The binder covers a surface of bacterial methylmalonyl-CoA mutase made of a helix bearing charged and nonpolar side chains, the loops beside it, and a largely hydrophobic pocket formed partly by strands.

Target sequence: MIEKKVKVLVAKPGMDIHERGVIVLCEALKNAGAEVVYTGLWQTAGMIASAALEEDVDAIAVSVLDGNLLTIFSGIVEELKNRGISDVPIVAGGIIQDEIKPALSDLGVTGFYGPKTPLYTITEHIFERATSKNRKEVRDE

The starting design is a helical minibinder of 65 residues: RVSLFTLDKEYGRFKILDDAMDFLDQDPTDDELREWIADYVNGKYTPDEVENVMLDIKEYMEYGF

Predicted starting complex, target first:
């Protein structure tokens, strides 16, 4: 039996240039056994959705420090839906105000990770969500 | 612009950061943190590499990923 590695898209939308933390996350995910696809800076929702489709990813981690988070995540979710991707887990990193978390959860964001969060906690949570997606695919045989 | 990520150091900055969490809670100065990192990597990093790790840690502690 050949097992596919969990593939995680790490995306940085908007005009944010703070890359140090997202690279550290990429290291942690790779060390934990994931294939990691990093988009680089300034990605639009369409670019992120296209990368997710092209790479057939199991999870998406979105790093954003600036901009209107609801607008950014709404756009990402819409572009994923337009490409037929509706069950890939999305998590968010950065400084995320508690008041907007319910709205982001309604959009389908299932993890919120702020400053000072140990990286092993984040990687464990991402793998947990990604394997739930994989179990669903097996049932469709 | 989409690329596979690879590791290029034995420890990786993520492990240094996770192991430093208790020390970071004490709100160290930059010199104290630099010394902590240098001791942690036990001579395996150059001074420039130690400085970059410190900058990585500080930005993550301020902003997350």
């Amino acid at each position: 039996m050949i097992e596919k590695k969990v593939k995680v898209l790490v995306a940085k939308p908007g005009m944010d240039i703070h890359e140090r933390g997202v690279i550290v996350l990429c290291e942690a995910l790779k060390n934990a056994g994931a294939e990691v696809v990093y988009t680089g800076l300034w990605q639009t929702a369409g670019m992120i959705a296209s990368a997710a489709l092209e790479e057939d990813v199991d999870a998406i981690a979105v790093s954003v420090l600036d901009g209107n988070l609801l607008t950014i995540f709404s756009g990402i979710v819409e572009e994923l839906k337009n490409r037929g991707i509706s069950d890939v887990p999305i998590v968010a990193g950065g400084i995320i105000q508690d008041e907007i978390k319910p709205a982001l959860s309604d959009l389908g964001v299932t993890g919120f990770y702020g400053p000072k969060t140990p990286l092993y906690t984040i990687t464990e949570h991402i793998f947990e969500r990604a394997t739930s997606k994989n179990r669903k695919e097996v049932r469709d045989e | 612009r989409v690329s596979l990520f690879t590791l290029d150091k034995e420890y990786g900055r993520f492990k240094i950061l996770d192991d430093a969490m208790d020390f970071l809670d004490q709100d160290p100065t930059d010199d104290e943190l630099r010394e902590w990192i240098a001791d942690y990597v036990n001579g395996k990093y150059t001074p420039d590499e130690v400085e970059n790790v410190m900058l990585d840690i500080k930005e993550y502690m301020e902003y997350g990923f």

All structures and outcomes here are computed predictions, with no measured affinities behind them. Mutations are always in the binder, and each design is made from, and compared with, the best design so far.

## Design 1

What follows from F to I at position 14 and D to L at position 18, both in the second helix?

Result: Predicted affinity is much lower. Binder F14 lay against target E27, A28 and N31, while binder D18 hydrogen-bonded to the backbone of target L119 and Y120. A leucine side chain cannot make those bonds, which may contribute, but the variant has no reliable pose and the mutations cannot be judged separately.

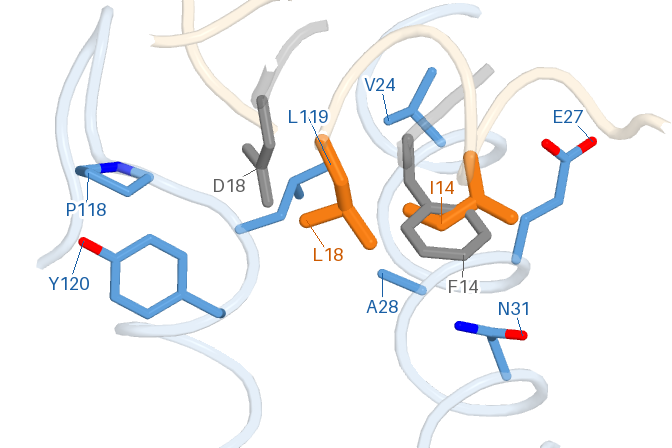
F to I at position 14 and D to L at position 18, with old side chains gray, new ones orange, and target residues including E27, L119 and Y120 blue. Dashes in these pictures mark polar contacts in a single prediction; a bond that most other predictions lack is treated as absent in the text.

## Design 2

How does Y to F at position 60, in the fourth helix, fare?

Result: It is a poorer predicted binder. Binder Y60 rested on target K116, T117 and L119 and hydrogen-bonded to the T117 backbone. Phenylalanine keeps the ring but lacks the hydroxyl, so that bond probably matters, although the variant's placement is too uncertain to confirm it.

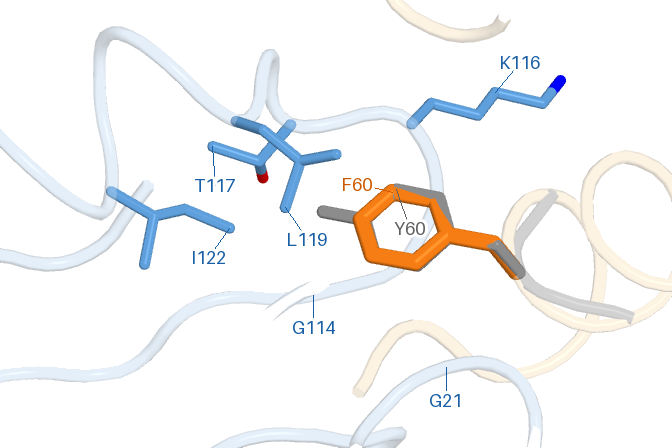
Y to F at position 60, with target K116, T117 and L119.

## Design 3

What is the effect of F to P at position 14 with N to D at loop position 42?

Result: Predicted affinity is about the same, and the starting design stays. Proline still touches target E27 and A28, without the N31 contact or the backbone hydrogen bond to E27. Position 42 has no lasting target contact in either form. An aromatic ring at position 14 therefore seems dispensable.

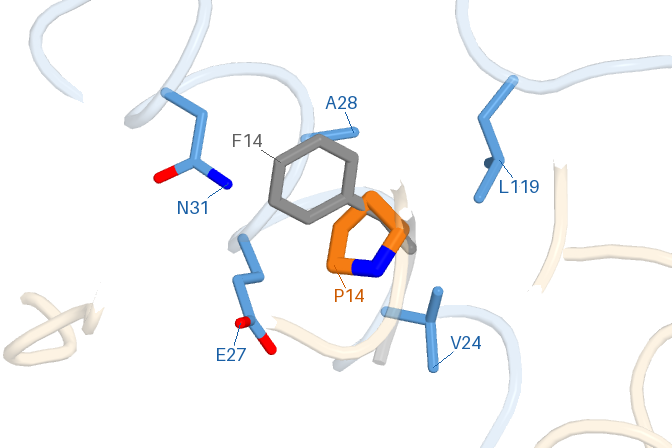
F to P at position 14, with target E27, A28 and N31.

## Design 4

What does L to M at position 4, in the first helix, do?

Result: The design comes out level in the prediction and is not kept. Leucine only grazed target V36 and V37, whereas methionine lies against target E35. Exchanging one nonpolar side chain for another at this lightly engaged position appears to count for little.

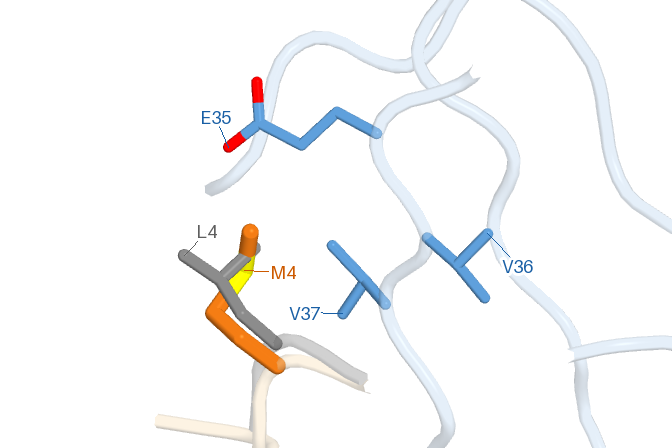
L to M at position 4, with target E35, V36 and V37.

## Design 5

What happens with F to Q at position 65, the binder's last residue?

Result: The modelled interface deteriorates sharply. Binder F65 filled the pocket lined by target L25, A61, S63, A92, G93, Y113 and I122. With glutamine, no dependable pose emerges. A polar amide is probably a poor substitute for an aromatic ring in such nonpolar surroundings.

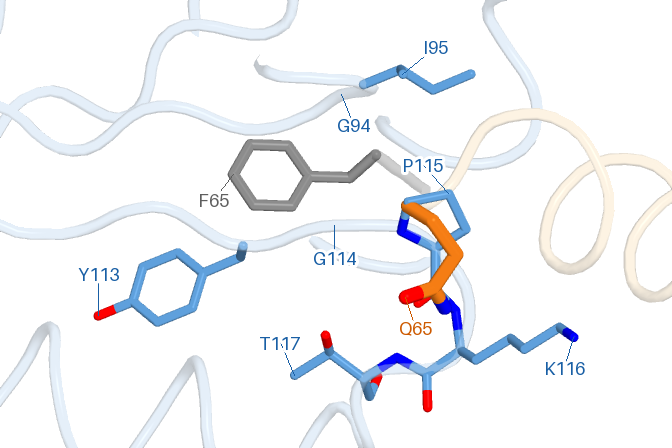
F to Q at position 65, overlaid on the earlier pose, with target I95, Y113 and P115.

## Design 6

How do F to Y at position 5, Y to F at position 63 and F to L at position 65 fare together?

Result: They come out far behind in the prediction, with no trustworthy placement. Binder F5 touched target I23, C26, E27 and V36, and binder Y63 touched target H18 and L65. Leucine may underfill the pocket that held binder F65, but the hydroxyl added at position 5 or removed at 63 could also contribute.

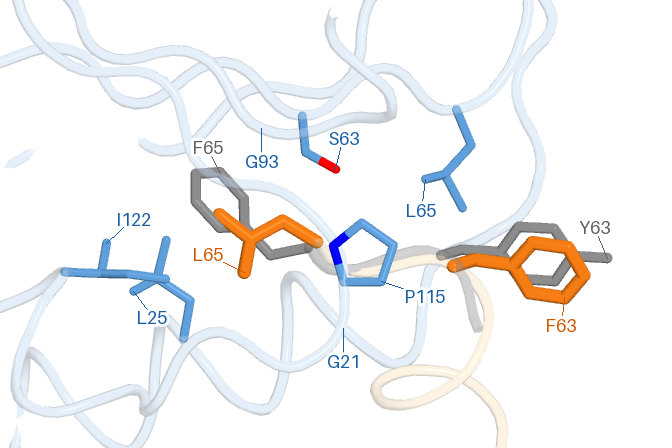
F to L at position 65 and Y to F at position 63, with target L25, S63, L65 and I122.

## Design 7

What comes of L to M at position 7, in the first helix?

Result: Predicted binding is essentially unchanged, so leucine stays. It sat against target E27 and K30, while methionine only brushes target E27 and N31. Contacts gained elsewhere, including binder F14 with target L119, may offset the looser fit.

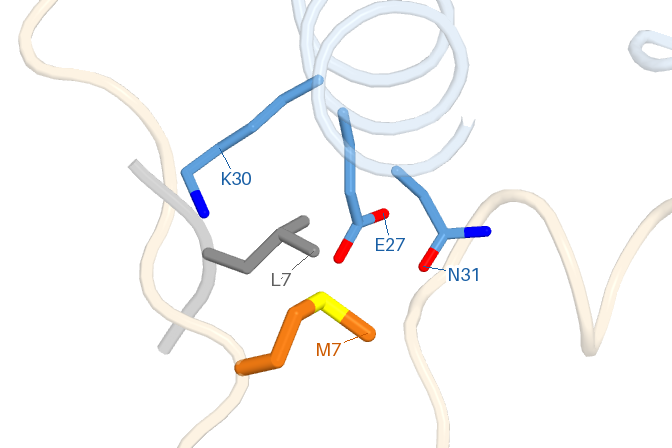
L to M at position 7, the old binder overlaid on the new pose, with target E27, K30 and N31.

## Design 8

What follows from R to E at position 13, F to E at position 14 and I to F at position 16, all in the second helix?

Result: Predicted affinity is higher, and all three mutations are carried forward. Position 13 loses its salt bridge to target E27, position 14 moves from the E27 area to target P118 and Y120, and position 16 still makes no steady contact. The whole binder shifts, with its R1 now forming a salt bridge to target E27 and its S3 a hydrogen bond. The new glutamates may favor this pose by repelling E27, but no single mutation can be credited.

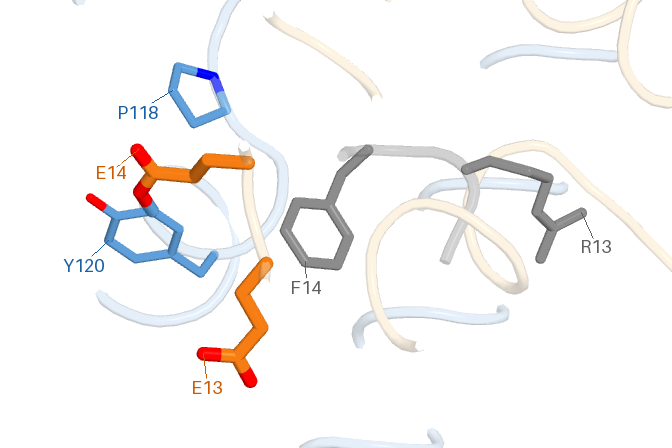
R to E at position 13 and F to E at position 14, the old binder overlaid on the new pose, with target P118 and Y120.

## Design 9

What do Y to T at position 63 and G to H at position 64 do, where the fourth helix ends?

Result: They are predicted to diminish binding greatly, and the pose becomes uncertain. Threonine offers target H18 and L65 less surface than tyrosine did. Binder G64 hardly touched the target, but glycine's small size and backbone freedom may help the neighboring F65 reach its pocket.

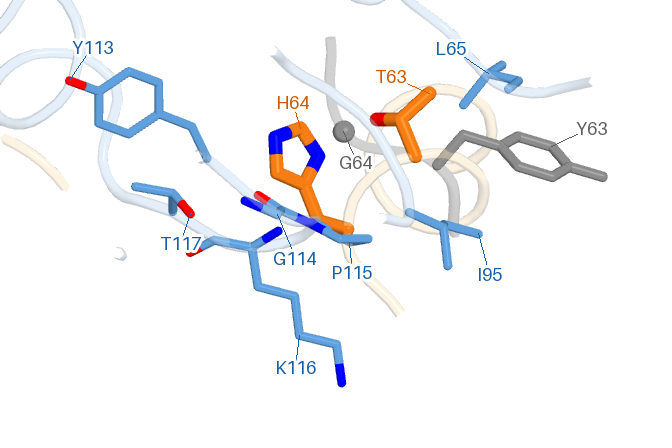
Y to T at position 63 and G to H at position 64, overlaid on the earlier pose, with target L65, I95 and P115.

## Design 10

How does the binder respond to F to L at position 5, E to R at position 14 and Y to L at position 63?

Result: It becomes a much poorer predicted binder. Position 5 keeps target E27 and A28 but loses N31 and L119. Binder R14 gives up target P118 and gains a salt bridge to target E124, while binder L63 still touches target H18 and L65. The lost packing may outweigh the new charge pair.

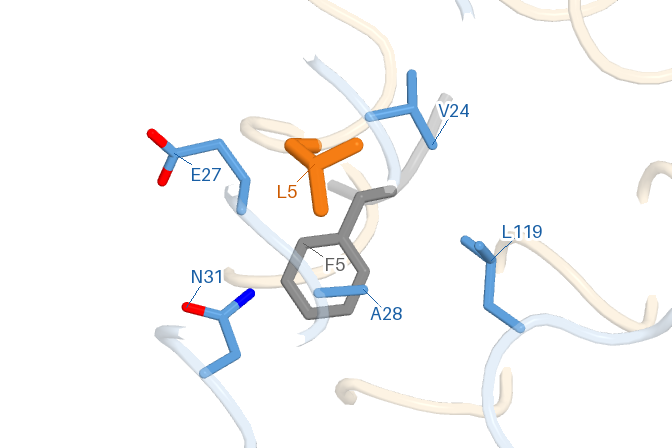
F to L at position 5, with target E27, A28, N31 and L119.

## Design 11

What is the effect of E to W at position 59, in the fourth helix?

Result: Predicted affinity is lower. Glutamate hydrogen-bonded to the backbone of target E19 and R20. Tryptophan loses those bonds, stays against target H18 and R20, and reaches target L65, while binder Y63 loses its contact with H18. The bulky ring may be crowding that tyrosine.

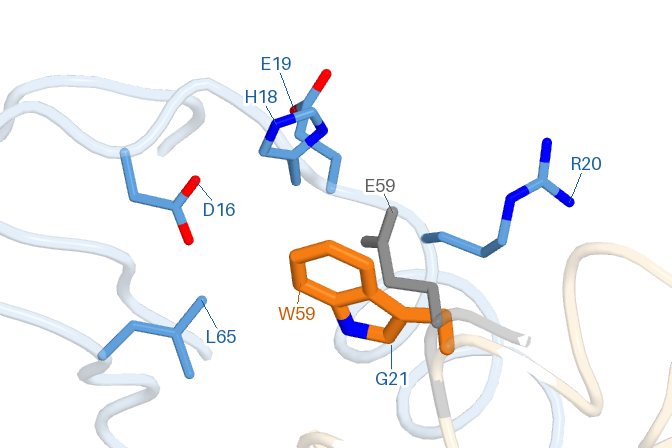
E to W at position 59, with target H18, E19, R20 and L65.

## Design 12

How does M to Y at position 61, also in the fourth helix, fare?

Result: The design falls far behind in the prediction. Methionine lay along target K116, and a rigid ring may not fit where that flexible chain did. The variant cannot be placed reliably, and the old contact alone does not explain so large a drop.

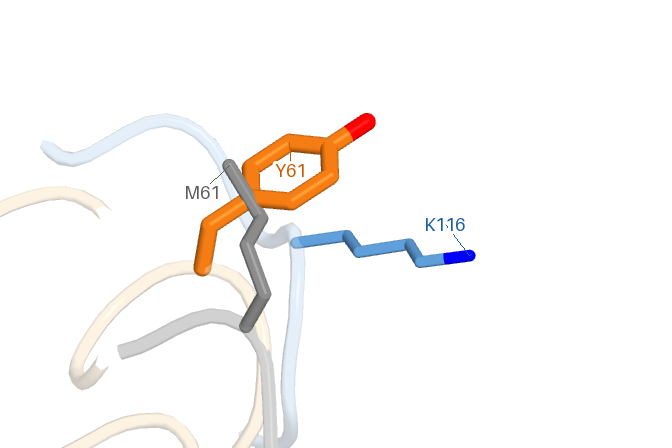
M to Y at position 61, with target K116.

## Design 13

What happens with F to R at position 65?

Result: Predicted affinity is far lower, and no convincing pose is found. Phenylalanine still occupied its pocket, now also touching target G21 and V22. Burying arginine's charge there would probably be costly, in keeping with the glutamine outcome.

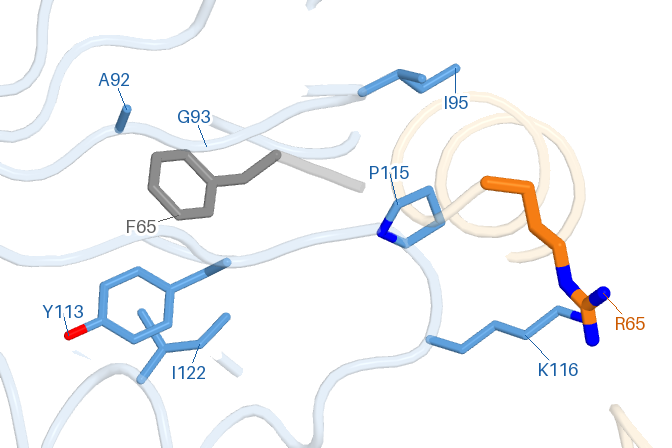
F to R at position 65, overlaid on the earlier pose, with target A92, Y113 and I122.

## Design 14

What comes of S to N at position 3, L to M at position 55 and E to K at position 59?

Result: The modelled interface deteriorates severely, leaving the new contacts unknown. Binder S3 hydrogen-bonded to target E27, and binder L55 and E59 both lay against target R20. Lysine would bring a positive charge beside that arginine, a plausible cause that this combination cannot isolate.

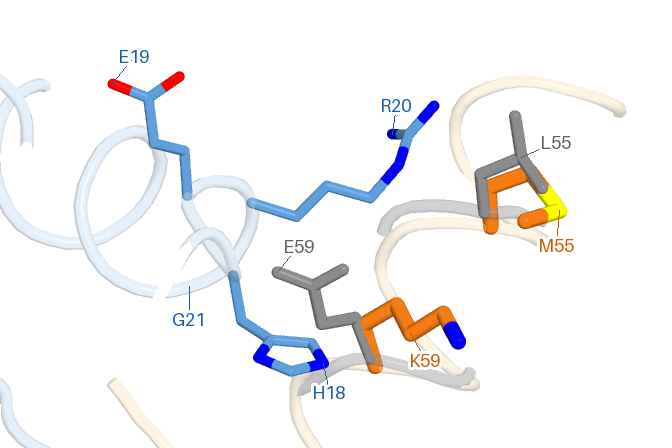
E to K at position 59 and L to M at position 55, with target H18, E19 and R20.

## Design 15

What does M to D at position 21, in the second helix, do?

Result: It is predicted to boost binding and joins the best design so far. Methionine simply rested against target K116. Aspartate keeps that contact and adds a salt bridge. With only one mutation made, the pairing of opposite charges is the likely reason.

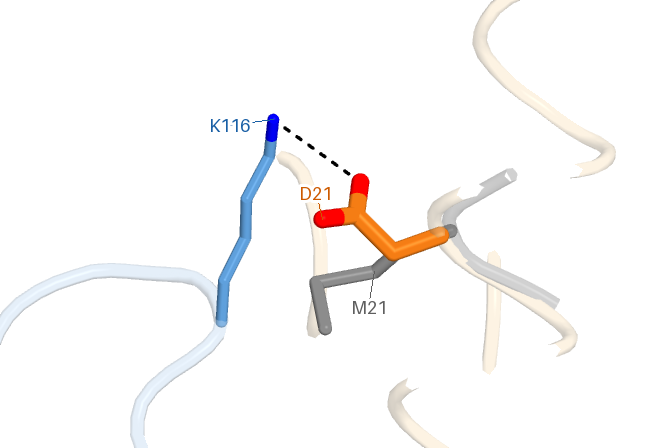
M to D at position 21, with target K116.

## Design 16

How do F to A at position 5 and E to F at position 62 fare?

Result: The pair makes a poorer predicted binder. Alanine touches target E27 and A28 but no longer reaches N31 or L119, and binder K9 loses its hydrogen bond to N31. Position 62 only skims target I95 and P115 either way. The contacts suggest position 5, though it is not tested alone.

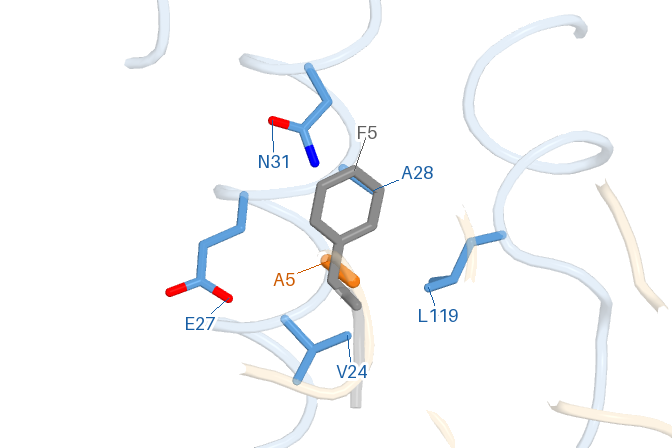
F to A at position 5, with target E27, A28, N31 and L119.

## Design 17

What follows from E to S at position 59?

Result: Predicted affinity holds about steady, and glutamate is retained. Serine touches target R20 but loses target H18 and the backbone hydrogen bonds. Those bonds thus seem dispensable, which suggests that tryptophan's earlier setback owed more to its bulk.

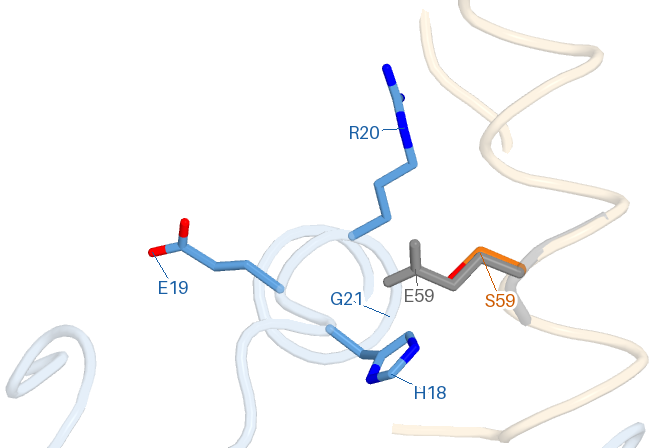
E to S at position 59, with target H18, E19 and R20.

## Design 18

What is the effect of D to L at position 8, in the first helix, with L to D at position 55, in the fourth?

Result: The design comes out ahead in the prediction, and both mutations are kept. Position 55 stays against target R20 and adds a salt bridge to it. Position 8 still touches target L119, now with a matching nonpolar side chain. Binder E13 also settles onto target P118 and L119, hydrogen-bonding to the L119 backbone. Either mutation, or both, may be responsible.

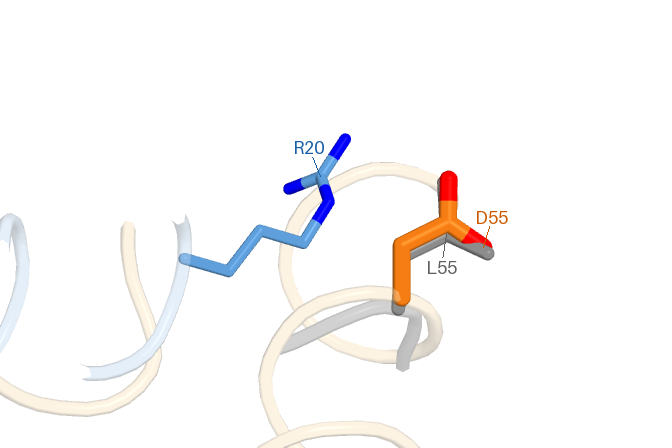
L to D at position 55, with target R20.

## Design 19

What happens with D to R at position 21, E to L at position 59 and F to H at position 65?

Result: Predicted affinity is much lower, with no reliable pose. Arginine replaces the acidic partner of target K116 with a like charge, leucine removes an acid beside target R20, and histidine offers the pocket a smaller, more polar ring. Any of these could contribute.

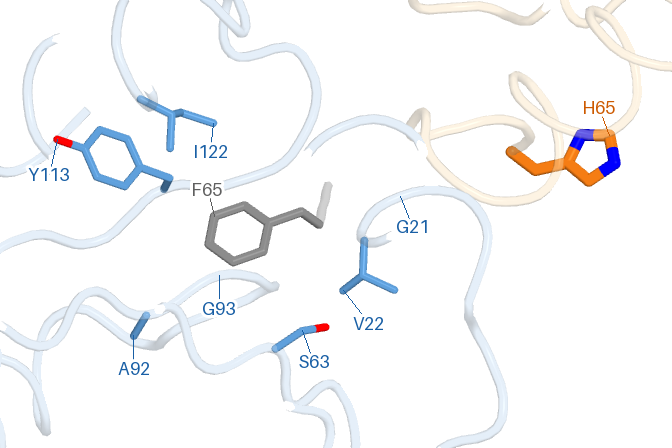
F to H at position 65, overlaid on the earlier pose, with target V22, A92, Y113 and I122.

## What the target wants

The best design overall is design 18, a far better predicted binder than the start: RVSLFTLLKEYGEEKFLDDADDFLDQDPTDDELREWIADYVNGKYTPDEVENVMDDIKEYMEYGF

It carries D to L at position 8, R to E at 13, F to E at 14, I to F at 16, M to D at 21 and L to D at 55.

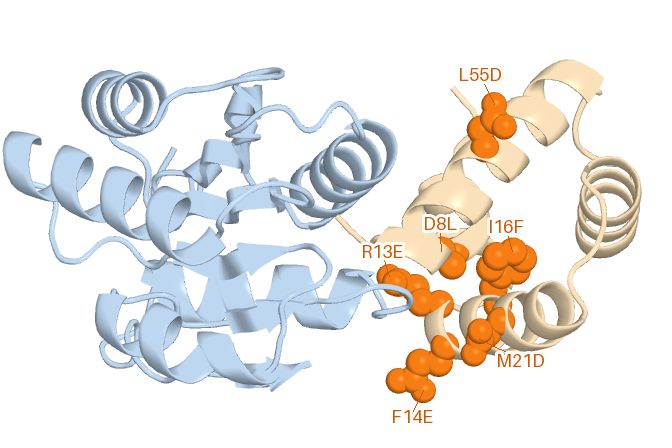
The final complex, with the target pale blue, the binder pale orange and side chains that differ from the start as orange spheres.

The predictions favor phenylalanine at binder position 65, in the pocket around target L25, A92, Y113 and I122. Nearby they favor tyrosine at 60, bonded to the target T117 backbone, and methionine at 61, against target K116. Keeping binder F5, Y63 and G64 also looks preferable, though that evidence comes only from combined mutations.

Around this core, the predictions favor acidic side chains facing the target's positive charges: binder D21 for target K116 and, less cleanly isolated, binder D55 for target R20. The target stretch from P118 to Y120 is met by the binder's nonpolar L8 and hydrogen-bonding E13 and E14, each introduced alongside other mutations.

They disfavor polar or charged residues at binder position 65, removal of the hydroxyl at 60, and bulky rings at 59 or 61, although a small serine is tolerated at 59. Positive charges facing target R20 or K116 are probably also best avoided.